Interviewer: The target is an archaeal protein containing a putative phage metallopeptidase domain: MIEYFPADDIKNRVDEIIDLLMFDHVRAGNVYCVRSRGSQSRRTIARIHGLGRIWQLAMKIDATYIIEVISEQFDPLGKEGQDRVLVHELLHIPHGFQGGFRHHKDHVTRENVDVWFKRLLEKRRELGRLRKD

The starting nanobody, with both chains numbered sequentially, is: QVQLVESGGGLVQPGGSLRLSCAASGFTLSDYNTYWVRQAPGKGPEWLSHMEPDGGTTKYTDSVKGRFTISRDNAKNTLYLQMNSLKPDDTAVYYCVAVYYGEYAESYWGQGTQVTVSS

This is the structural model for those sequences.
């Protein structure tokens, strides 16, 4: 049975990435993060979920996304591997932020994940230099 | 078309050494985060070591630190695990894993190679 848990640590990292990479189209207050355990798949590391339009209307809430990390596959990756996965999930969020997704063929490729991850490292180095000064 | 094939497993006495190989085809290994993972009978997977795409960043779990060394030969598109000072507790199936970012973030696994450490 799959169980879900709060992931405030992942949320903090996602918020940092959104801020440092200037993903202005992502409404960070409407992105939530959870962990899951008990998946039978050895393959899947993370999923992104969008709140469907019918739920948005019925509950009178704005578009919302949930980033799910599958603990068994995500937790052992090390920090940089984990950051690449989080960047990958965020790249699926379209500029309209309306509950849909960008597909791999459009914006979510290995090369794009690598480009954005390298920018993240650069931004962290810049921040580290500024804090020392 | 993406394939990871492990080799170099076998039977070895305690204190011995083995070198595992993982040949990749269908993709360039140096573009991906790669890992060695082992699974002993009746236990969950243990993620032993990983190498970042640039080849310069490596990490090890405490149980193998100082005994095992991950390395990569980019010309042969092959990942290696040098295992020294082997112990009976190292007995497991050893897997090579690459993390791929397509439509989903996914781990690709080889079929595994058996390592048995026994007198």
């Amino acid at each position: 049975m799959i169980e879900y848990f709060p992931a405030d640590d992942i949320k903090n990292r996602v918020d940092e990435i959104i801020d440092l990479l200037m993903f202005d189209h992502v409404r960070a207050g409407n992105v939530y993060c959870v962990r899951s355990r008990g998946s039978q798949s050895r393959r899947t590391i993370a999923r992104i979920h969008g709140l469907g339009r019918i739920w948005q209307l019925a509950m009178k809430i704005d578009a919302t996304y949930i980033i799910e990390v599958i603990s068994e596959q995500f937790d052992p990756l090390g920090k940089e591997g984990q950051d690449r996965v989080l960047v990958h999930e965020l790249l699926h969020i379209p500029h309209g932020f309306q509950g849909g997704f960008r597909h791999h063929k459009d914006h979510v490729t290995r090369e794009n994940v690598d480009v954005w991850f390298k920018r993240l490292l650069e931004k962290r180095r810049e921040l580290g230099r500024l804090r020392k000064d | 078309q993406v394939q990871l094939v492990e080799s170099g497993g076998g039977l070895v006495q305690p204190g011995g050494s083995l070198r595992l190989s993982c040949a990749a085809s269908g993709f360039t290994l140096s573009d991906y985060n790669t890992y060695w993972v082992r699974q002993a009978p009746g236990k969950g997977p243990e993620w032993l070591s990983h190498m970042e795409p640039d080849g310069g960043t490596t990490k090890y779990t405490d149980s193998v630190k100082g005994r095992f060394t991950i390395s990569r030969d980019n010309a042969k598109n092959t990942l290696y695990l040098q295992m020294n000072s082997l112990k009976p507790d190292d007995t497991a199936v050893y897997y090579c894993v690459a993390v791929y970012y397509g439509e989903y973030a996914e781990s690709y696994w080889g079929q595994g190679t058996q390592v048995t450490v026994s007198s």

Designer: All structures and binding effects here are computed predictions, not measurements.

Interviewer: The first mutant changes the nanobody's aspartate 31 to arginine and alanine 105 to isoleucine. What happens?

Designer: Predicted affinity decreases sharply, with no reliable pose. Asp31 in CDR1 forms a salt bridge with target Arg110, so arginine could bring repulsion. Ala105 in CDR3 pairs its backbone with target Ile45, where a branched side chain may fit awkwardly. Either could be responsible.

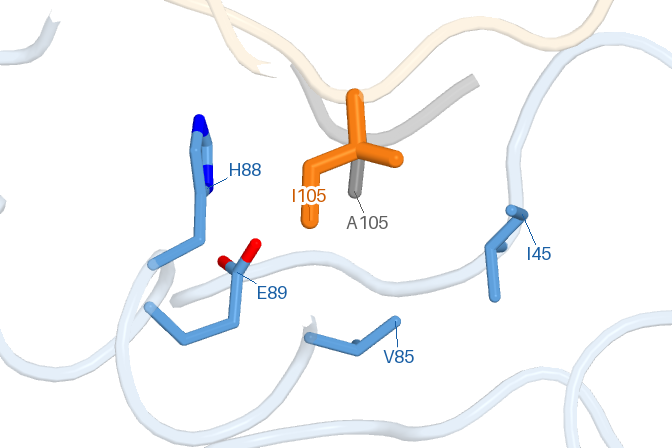
Alanine 105 to isoleucine near target Ile45 and Val85, with the old side chain gray, the new one orange and target residues blue. These views use one predicted model apiece and draw its polar contacts as dashes; the text goes by what most predictions agree on, which may be fewer bonds.

Interviewer: What about glutamate 103 to aspartate with tyrosine 104 to proline?

Designer: The mutant is predicted to bind far more weakly, and its placement is uncertain. In the baseline, Glu103 in CDR3 hydrogen-bonds with target His92, His103 and His104, while Tyr104 only grazes target His88. Aspartate may be too short, though proline could also alter the loop.

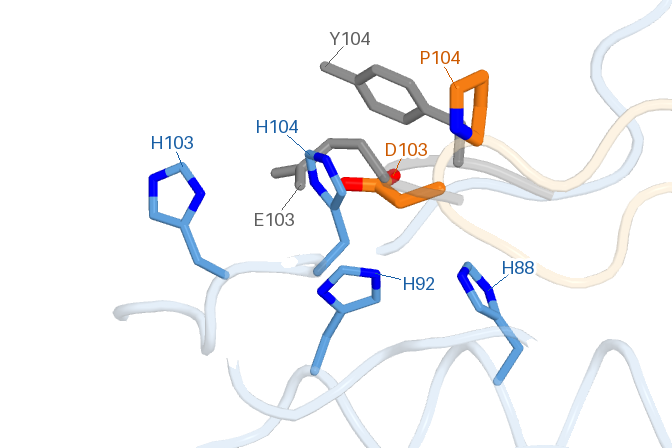
Glutamate 103 to aspartate and tyrosine 104 to proline near target His88, His92, His103 and His104.

Interviewer: And alanine 105 to proline with serine 107 to alanine?

Designer: The pair is predicted to destabilize the complex greatly, leaving no dependable pose. These CDR3 positions form backbone hydrogen bonds with target Ile45 and Arg43, respectively. Proline has no amide hydrogen to donate, so it may break that pairing.

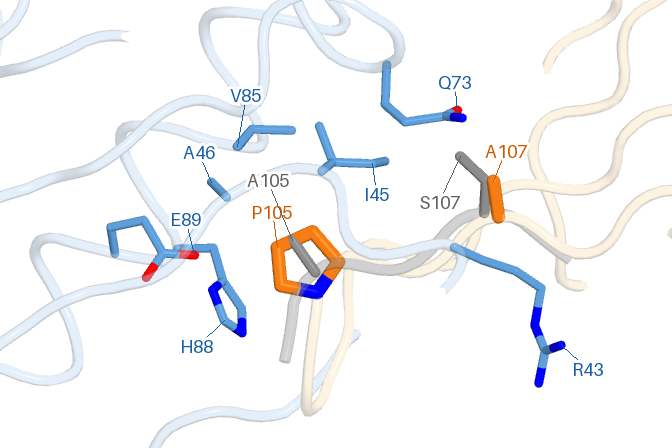
Alanine 105 to proline and serine 107 to alanine near target Arg43, Ile45 and Val85.

Interviewer: How does glutamate 103 to glycine fare with glutamate 106 to proline?

Designer: It underperforms heavily in silico, without a convincing pose. Glycine removes the side chain that reaches the target's histidines. Proline removes the salt bridge from Glu106 to target Arg43 and may distort the paired backbone on either side.

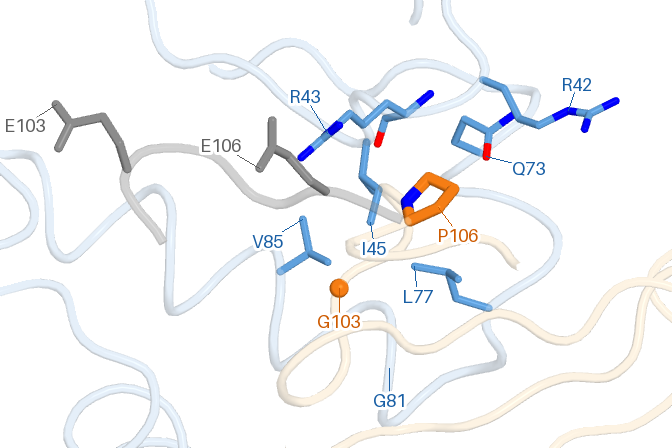
Glutamate 103 to glycine and glutamate 106 to proline, overlaid on the baseline pose, with target Arg43 and Ile45.

Interviewer: Next is glutamate 52 to tyrosine with alanine 105 to glycine.

Designer: Predicted affinity is much lower, and the pose is unresolved. Tyrosine would remove a like-charge pairing between Glu52 in CDR2 and target Glu80. Glycine, however, gives up the methyl group lying against target Ile45 and Val85, and may loosen the loop.

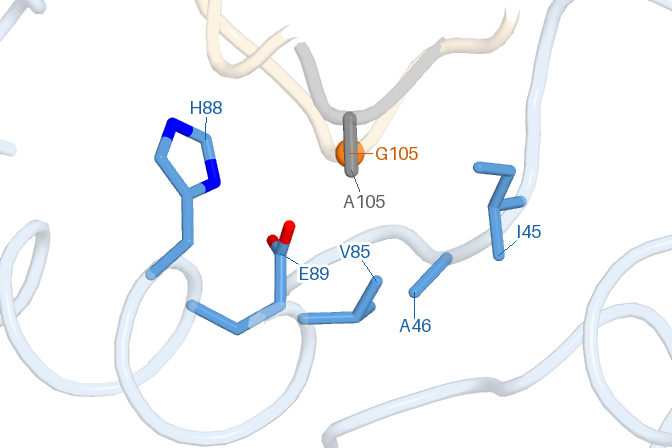
Alanine 105 to glycine near target Ile45 and Val85.

Interviewer: What comes of asparagine 33 to aspartate with serine 107 to alanine?

Designer: Predicted affinity increases greatly, and this becomes the baseline. Asn33 in CDR1 only brushes target Gly81 and Arg84, whereas Asp33 forms a salt bridge with target Arg110 as Asp31 loses its own. Ala107 keeps serine's backbone bond to target Arg43 and its packing against Ile45. The nanobody's framework also gains contact with target Pro76 and Gly78. Better-placed charge may help, but neither mutation is tested alone.

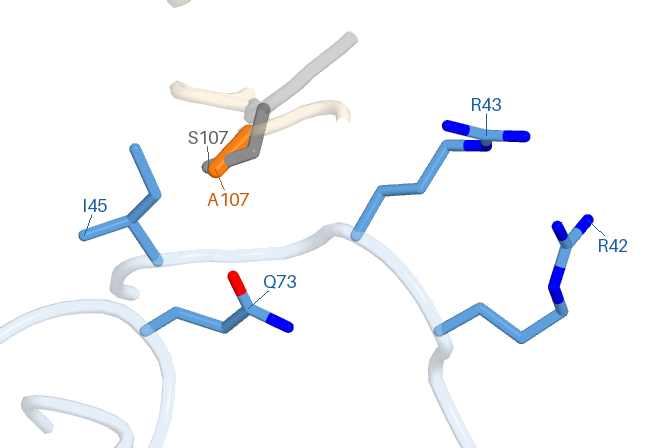
Serine 107 to alanine near target Arg43 and Ile45.

Interviewer: From there, what about tyrosine 101 to tryptophan with alanine 105 to leucine?

Designer: This is predicted to bind much more weakly. Tyr101 in CDR3 rests against target Arg84, Val85, His88 and Arg110. Tryptophan keeps those and adds Val113, while Leu105 retains alanine's partners. The contacts do not explain the drop, though enlarging both side chains near target Val85 might cause crowding.

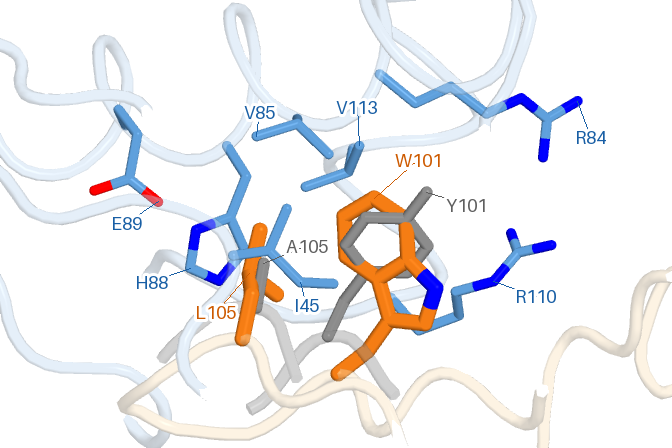
Tyrosine 101 to tryptophan and alanine 105 to leucine near target Ile45, Arg84, Val85 and His88.

Interviewer: And tyrosine 101 to arginine with glutamate 106 to arginine?

Designer: Predicted affinity decreases steeply, and no credible pose emerges. Tyr101 lies against target Arg84 and Arg110, and Glu106 against target Arg43. Both mutations bring positive charge to positive surroundings, so repulsion is plausible.

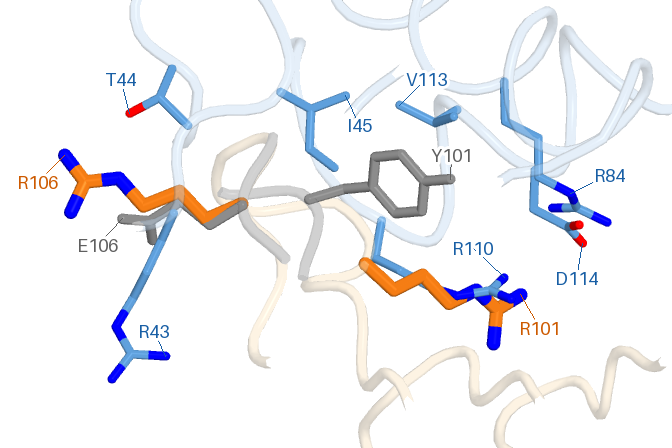
Tyrosine 101 to arginine and glutamate 106 to arginine, overlaid on the baseline pose, with target Arg43, Arg84 and Arg110.

Interviewer: Suppose we take glutamate 52 to glutamine and tyrosine 101 to serine.

Designer: That is predicted to destabilize the complex severely, and the pose shifts. In this baseline, Glu52 forms salt bridges with target Arg84 and Lys118; glutamine trades them for a hydrogen bond to Arg84 and packing against Glu80. Ser101 touches only target His88, so losing the ring's broad contact probably matters.

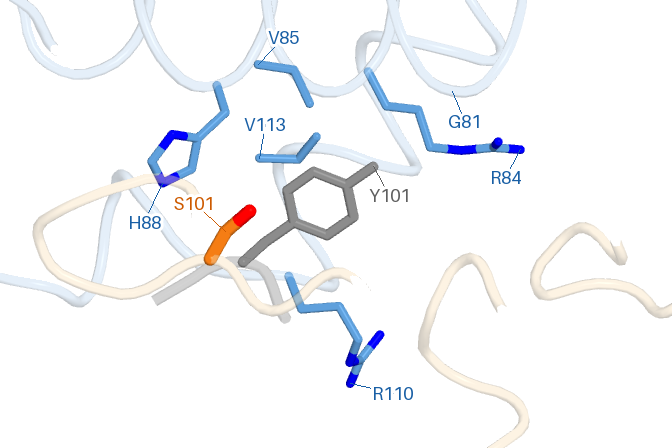
Tyrosine 101 to serine near target Arg84, Val85, His88 and Arg110.

Interviewer: What about tyrosine 32 to phenylalanine with tyrosine 35 to leucine?

Designer: The mutant outperforms the baseline in silico and replaces it. Both positions are in CDR1. Neither ring at 32 makes lasting contact with the target, and Leu35 packs against target Leu77 as tyrosine does. Leucine suits that hydrophobic neighbor, but the contacts give no clear reason for the gain.

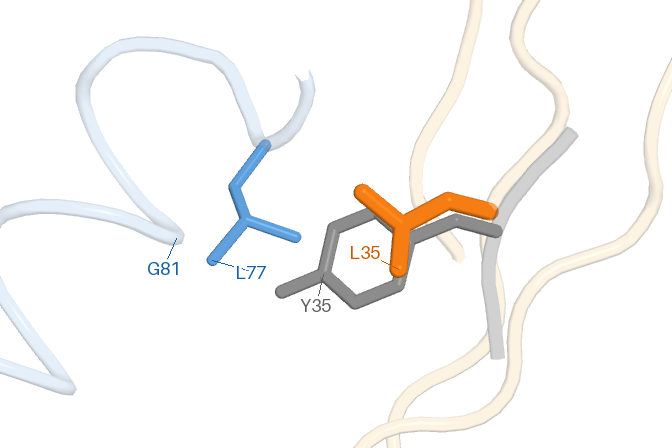
Tyrosine 35 to leucine near target Leu77 and Gly81.

Interviewer: Now consider glutamate 103 to methionine with alanine 107 to arginine.

Designer: Predicted affinity is far lower, with no trustworthy pose. Methionine lacks the carboxylate that Glu103 presents beside the target's histidines. Arginine puts bulk and positive charge where Ala107 lies against target Ile45 and pairs with the backbone of Arg43. Both could contribute.

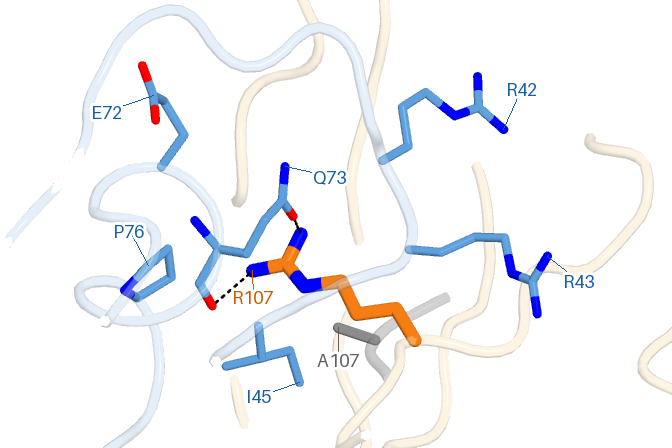
Alanine 107 to arginine near target Arg42, Arg43 and Ile45.

Interviewer: And leucine 35 to tyrosine with glutamate 52 to tyrosine?

Designer: Predicted affinity is about unchanged, so the baseline stays. Tyr35 touches target Gly81 as well as Leu77. Tyr52 exchanges glutamate's salt bridges for a hydrogen bond to target Glu80 and packing against Arg84 and Phe117, while avoiding like charges. Gains and losses may cancel. This also casts suspicion on Gly105 in the earlier Tyr52 mutant.

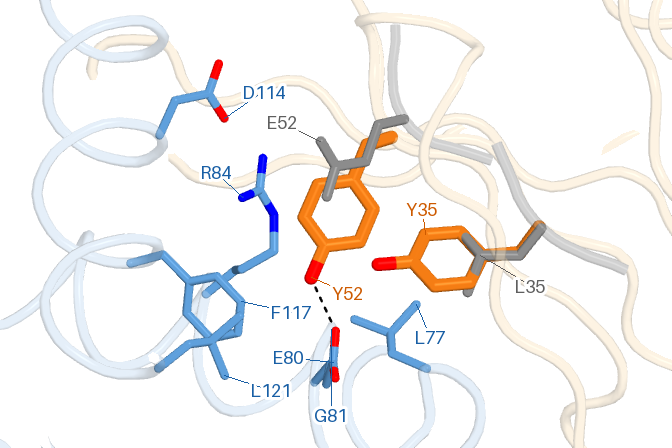
Leucine 35 to tyrosine and glutamate 52 to tyrosine near target Leu77, Glu80, Arg84 and Phe117.

Interviewer: What does tyrosine 104 to proline do with alanine 105 to leucine?

Designer: The pair is predicted to stabilize the complex and becomes the baseline. Leu105 keeps the backbone bond to target Ile45 and the packing against Ile45, Val85 and His88, and adds Ala46. Pro104 gives up tyrosine's faint touch on His88 but may stiffen the loop. The nanobody's Tyr100 now meets target Arg110, and Asp33 loses its salt bridge. Both mutations appeared earlier in poorly ranked mutants, so their partners or background evidently matter.

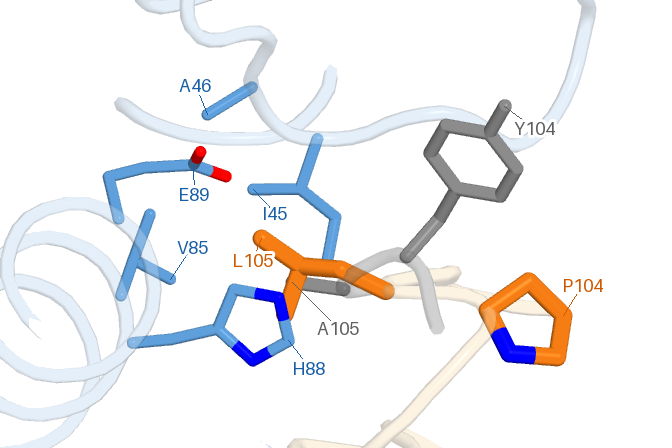
Tyrosine 104 to proline and alanine 105 to leucine near target Ile45, Ala46, Val85 and His88.

Interviewer: How about histidine 50 to tyrosine with tyrosine 101 to glutamate?

Designer: It is predicted to bind far more weakly, with no settled pose. His50 in CDR2 scarcely reaches target Arg84, whereas Tyr101 now lies against target Gly81, Arg84 and Val85. Glutamate probably cannot replace that ring despite the nearby arginine, though Tyr50 may share the blame.

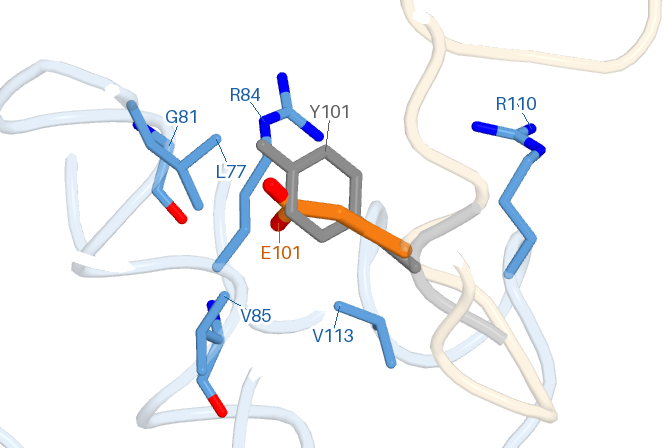
Tyrosine 101 to glutamate, overlaid on the baseline pose, with target Gly81, Arg84 and Val85.

Interviewer: And lysine 59 to asparagine with leucine 105 to valine?

Designer: This mutant underperforms in silico. Lys59 in CDR2 forms a salt bridge with target Glu80, which asparagine reduces to a hydrogen bond. Val105 keeps leucine's partners but may fill the space less well. Either change could explain the decline.

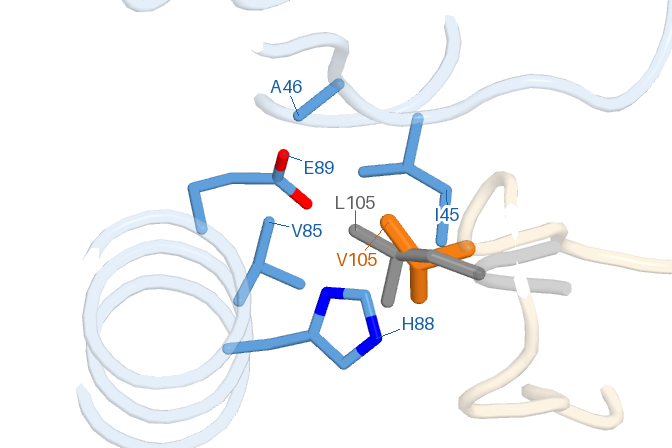
Leucine 105 to valine near target Ile45, Ala46, Val85 and His88.

Interviewer: What about threonine 34 to methionine with proline 53 to alanine?

Designer: Predicted affinity holds about level, and neither is kept. Position 34 in CDR1 has no persistent target contact either way. Pro53 in CDR2 rests on target Arg110, which alanine hardly reaches, while the nanobody's Glu106 gains a salt bridge with target Arg43. The proline contact seems dispensable or compensated.

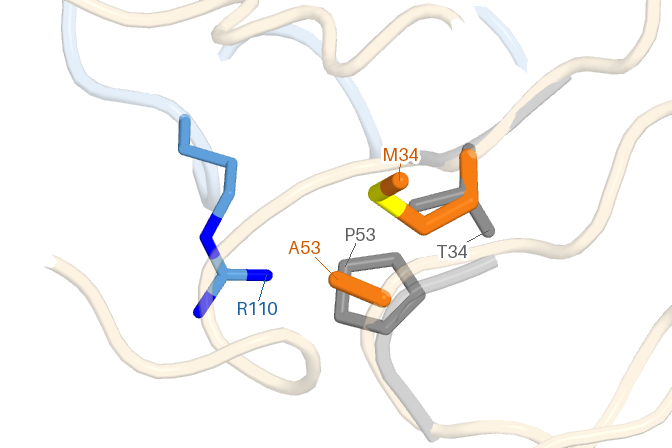
Threonine 34 to methionine and proline 53 to alanine, with target Arg110.

Interviewer: And aspartate 31 to proline with tyrosine 101 to phenylalanine?

Designer: The mutant performs about equally in silico, so the baseline stands. Position 31 only skims target Arg110 before and after. Phe101 preserves the packing against target Gly81, Arg84 and Val85 and the backbone hydrogen bond to His88, suggesting that the ring matters more than the hydroxyl.

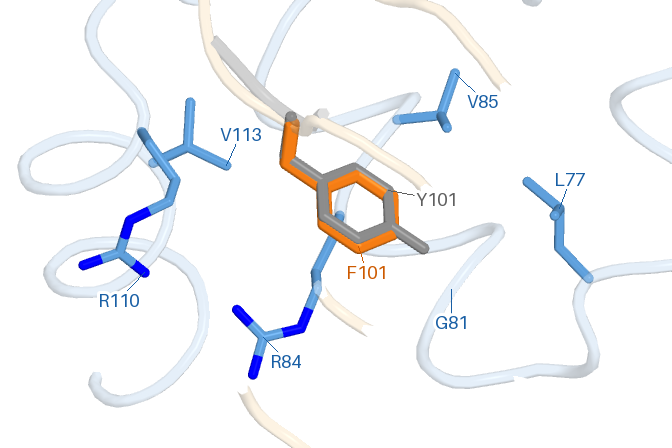
Tyrosine 101 to phenylalanine near target Gly81, Arg84 and Val85.

Interviewer: Which design comes out best overall?

Designer: The one carrying Phe32, Asp33, Leu35, Pro104, Leu105 and Ala107. It is predicted to bind far more tightly than the start, with a confidently modelled interface. Its sequence is: QVQLVESGGGLVQPGGSLRLSCAASGFTLSDFDTLWVRQAPGKGPEWLSHMEPDGGTTKYTDSVKGRFTISRDNAKNTLYLQMNSLKPDDTAVYYCVAVYYGEPLEAYWGQGTQVTVSS

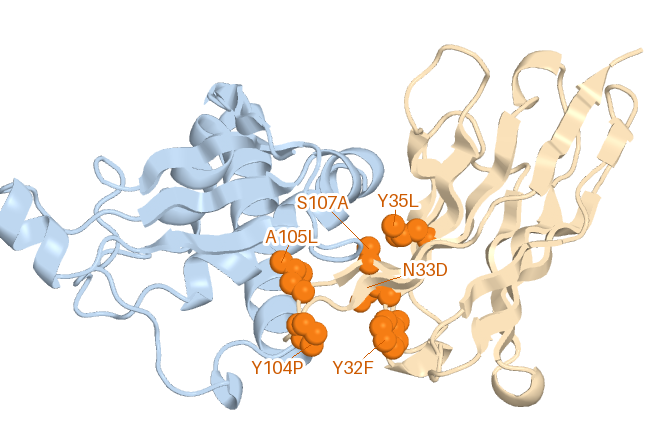
The final complex, with the target pale blue, the nanobody pale orange and side chains that differ from the start as orange spheres.

Interviewer: So what does this target want from a binder?

Designer: The predictions favor a CDR3 whose backbone at 105 and 107 pairs with target Ile45 and Arg43. They favor leucine at 105, alongside Pro104, against the target's Ile45, Ala46 and Val85, and a small residue at 107. Position 101 suits tyrosine or phenylalanine against target Arg84 and Val85, and 103 suits glutamate near target His88 and His92.

Around that core, they favor hydrophobic contact from Leu35 and the framework to target Pro76 and Leu77. Charges are best matched, with Lys59 facing target Glu80 and Glu52 facing target Arg84 and Lys118, although tyrosine can serve at 52. Asp33 accompanies the largest gain, but its salt bridge does not persist.

Since mutations come in pairs, the warnings are inferences. The predictions argue against arginine near the target's arginines, proline at 105 or 106, glycine at 105, replacing Glu103, and a small, charged or oversized side chain at 101.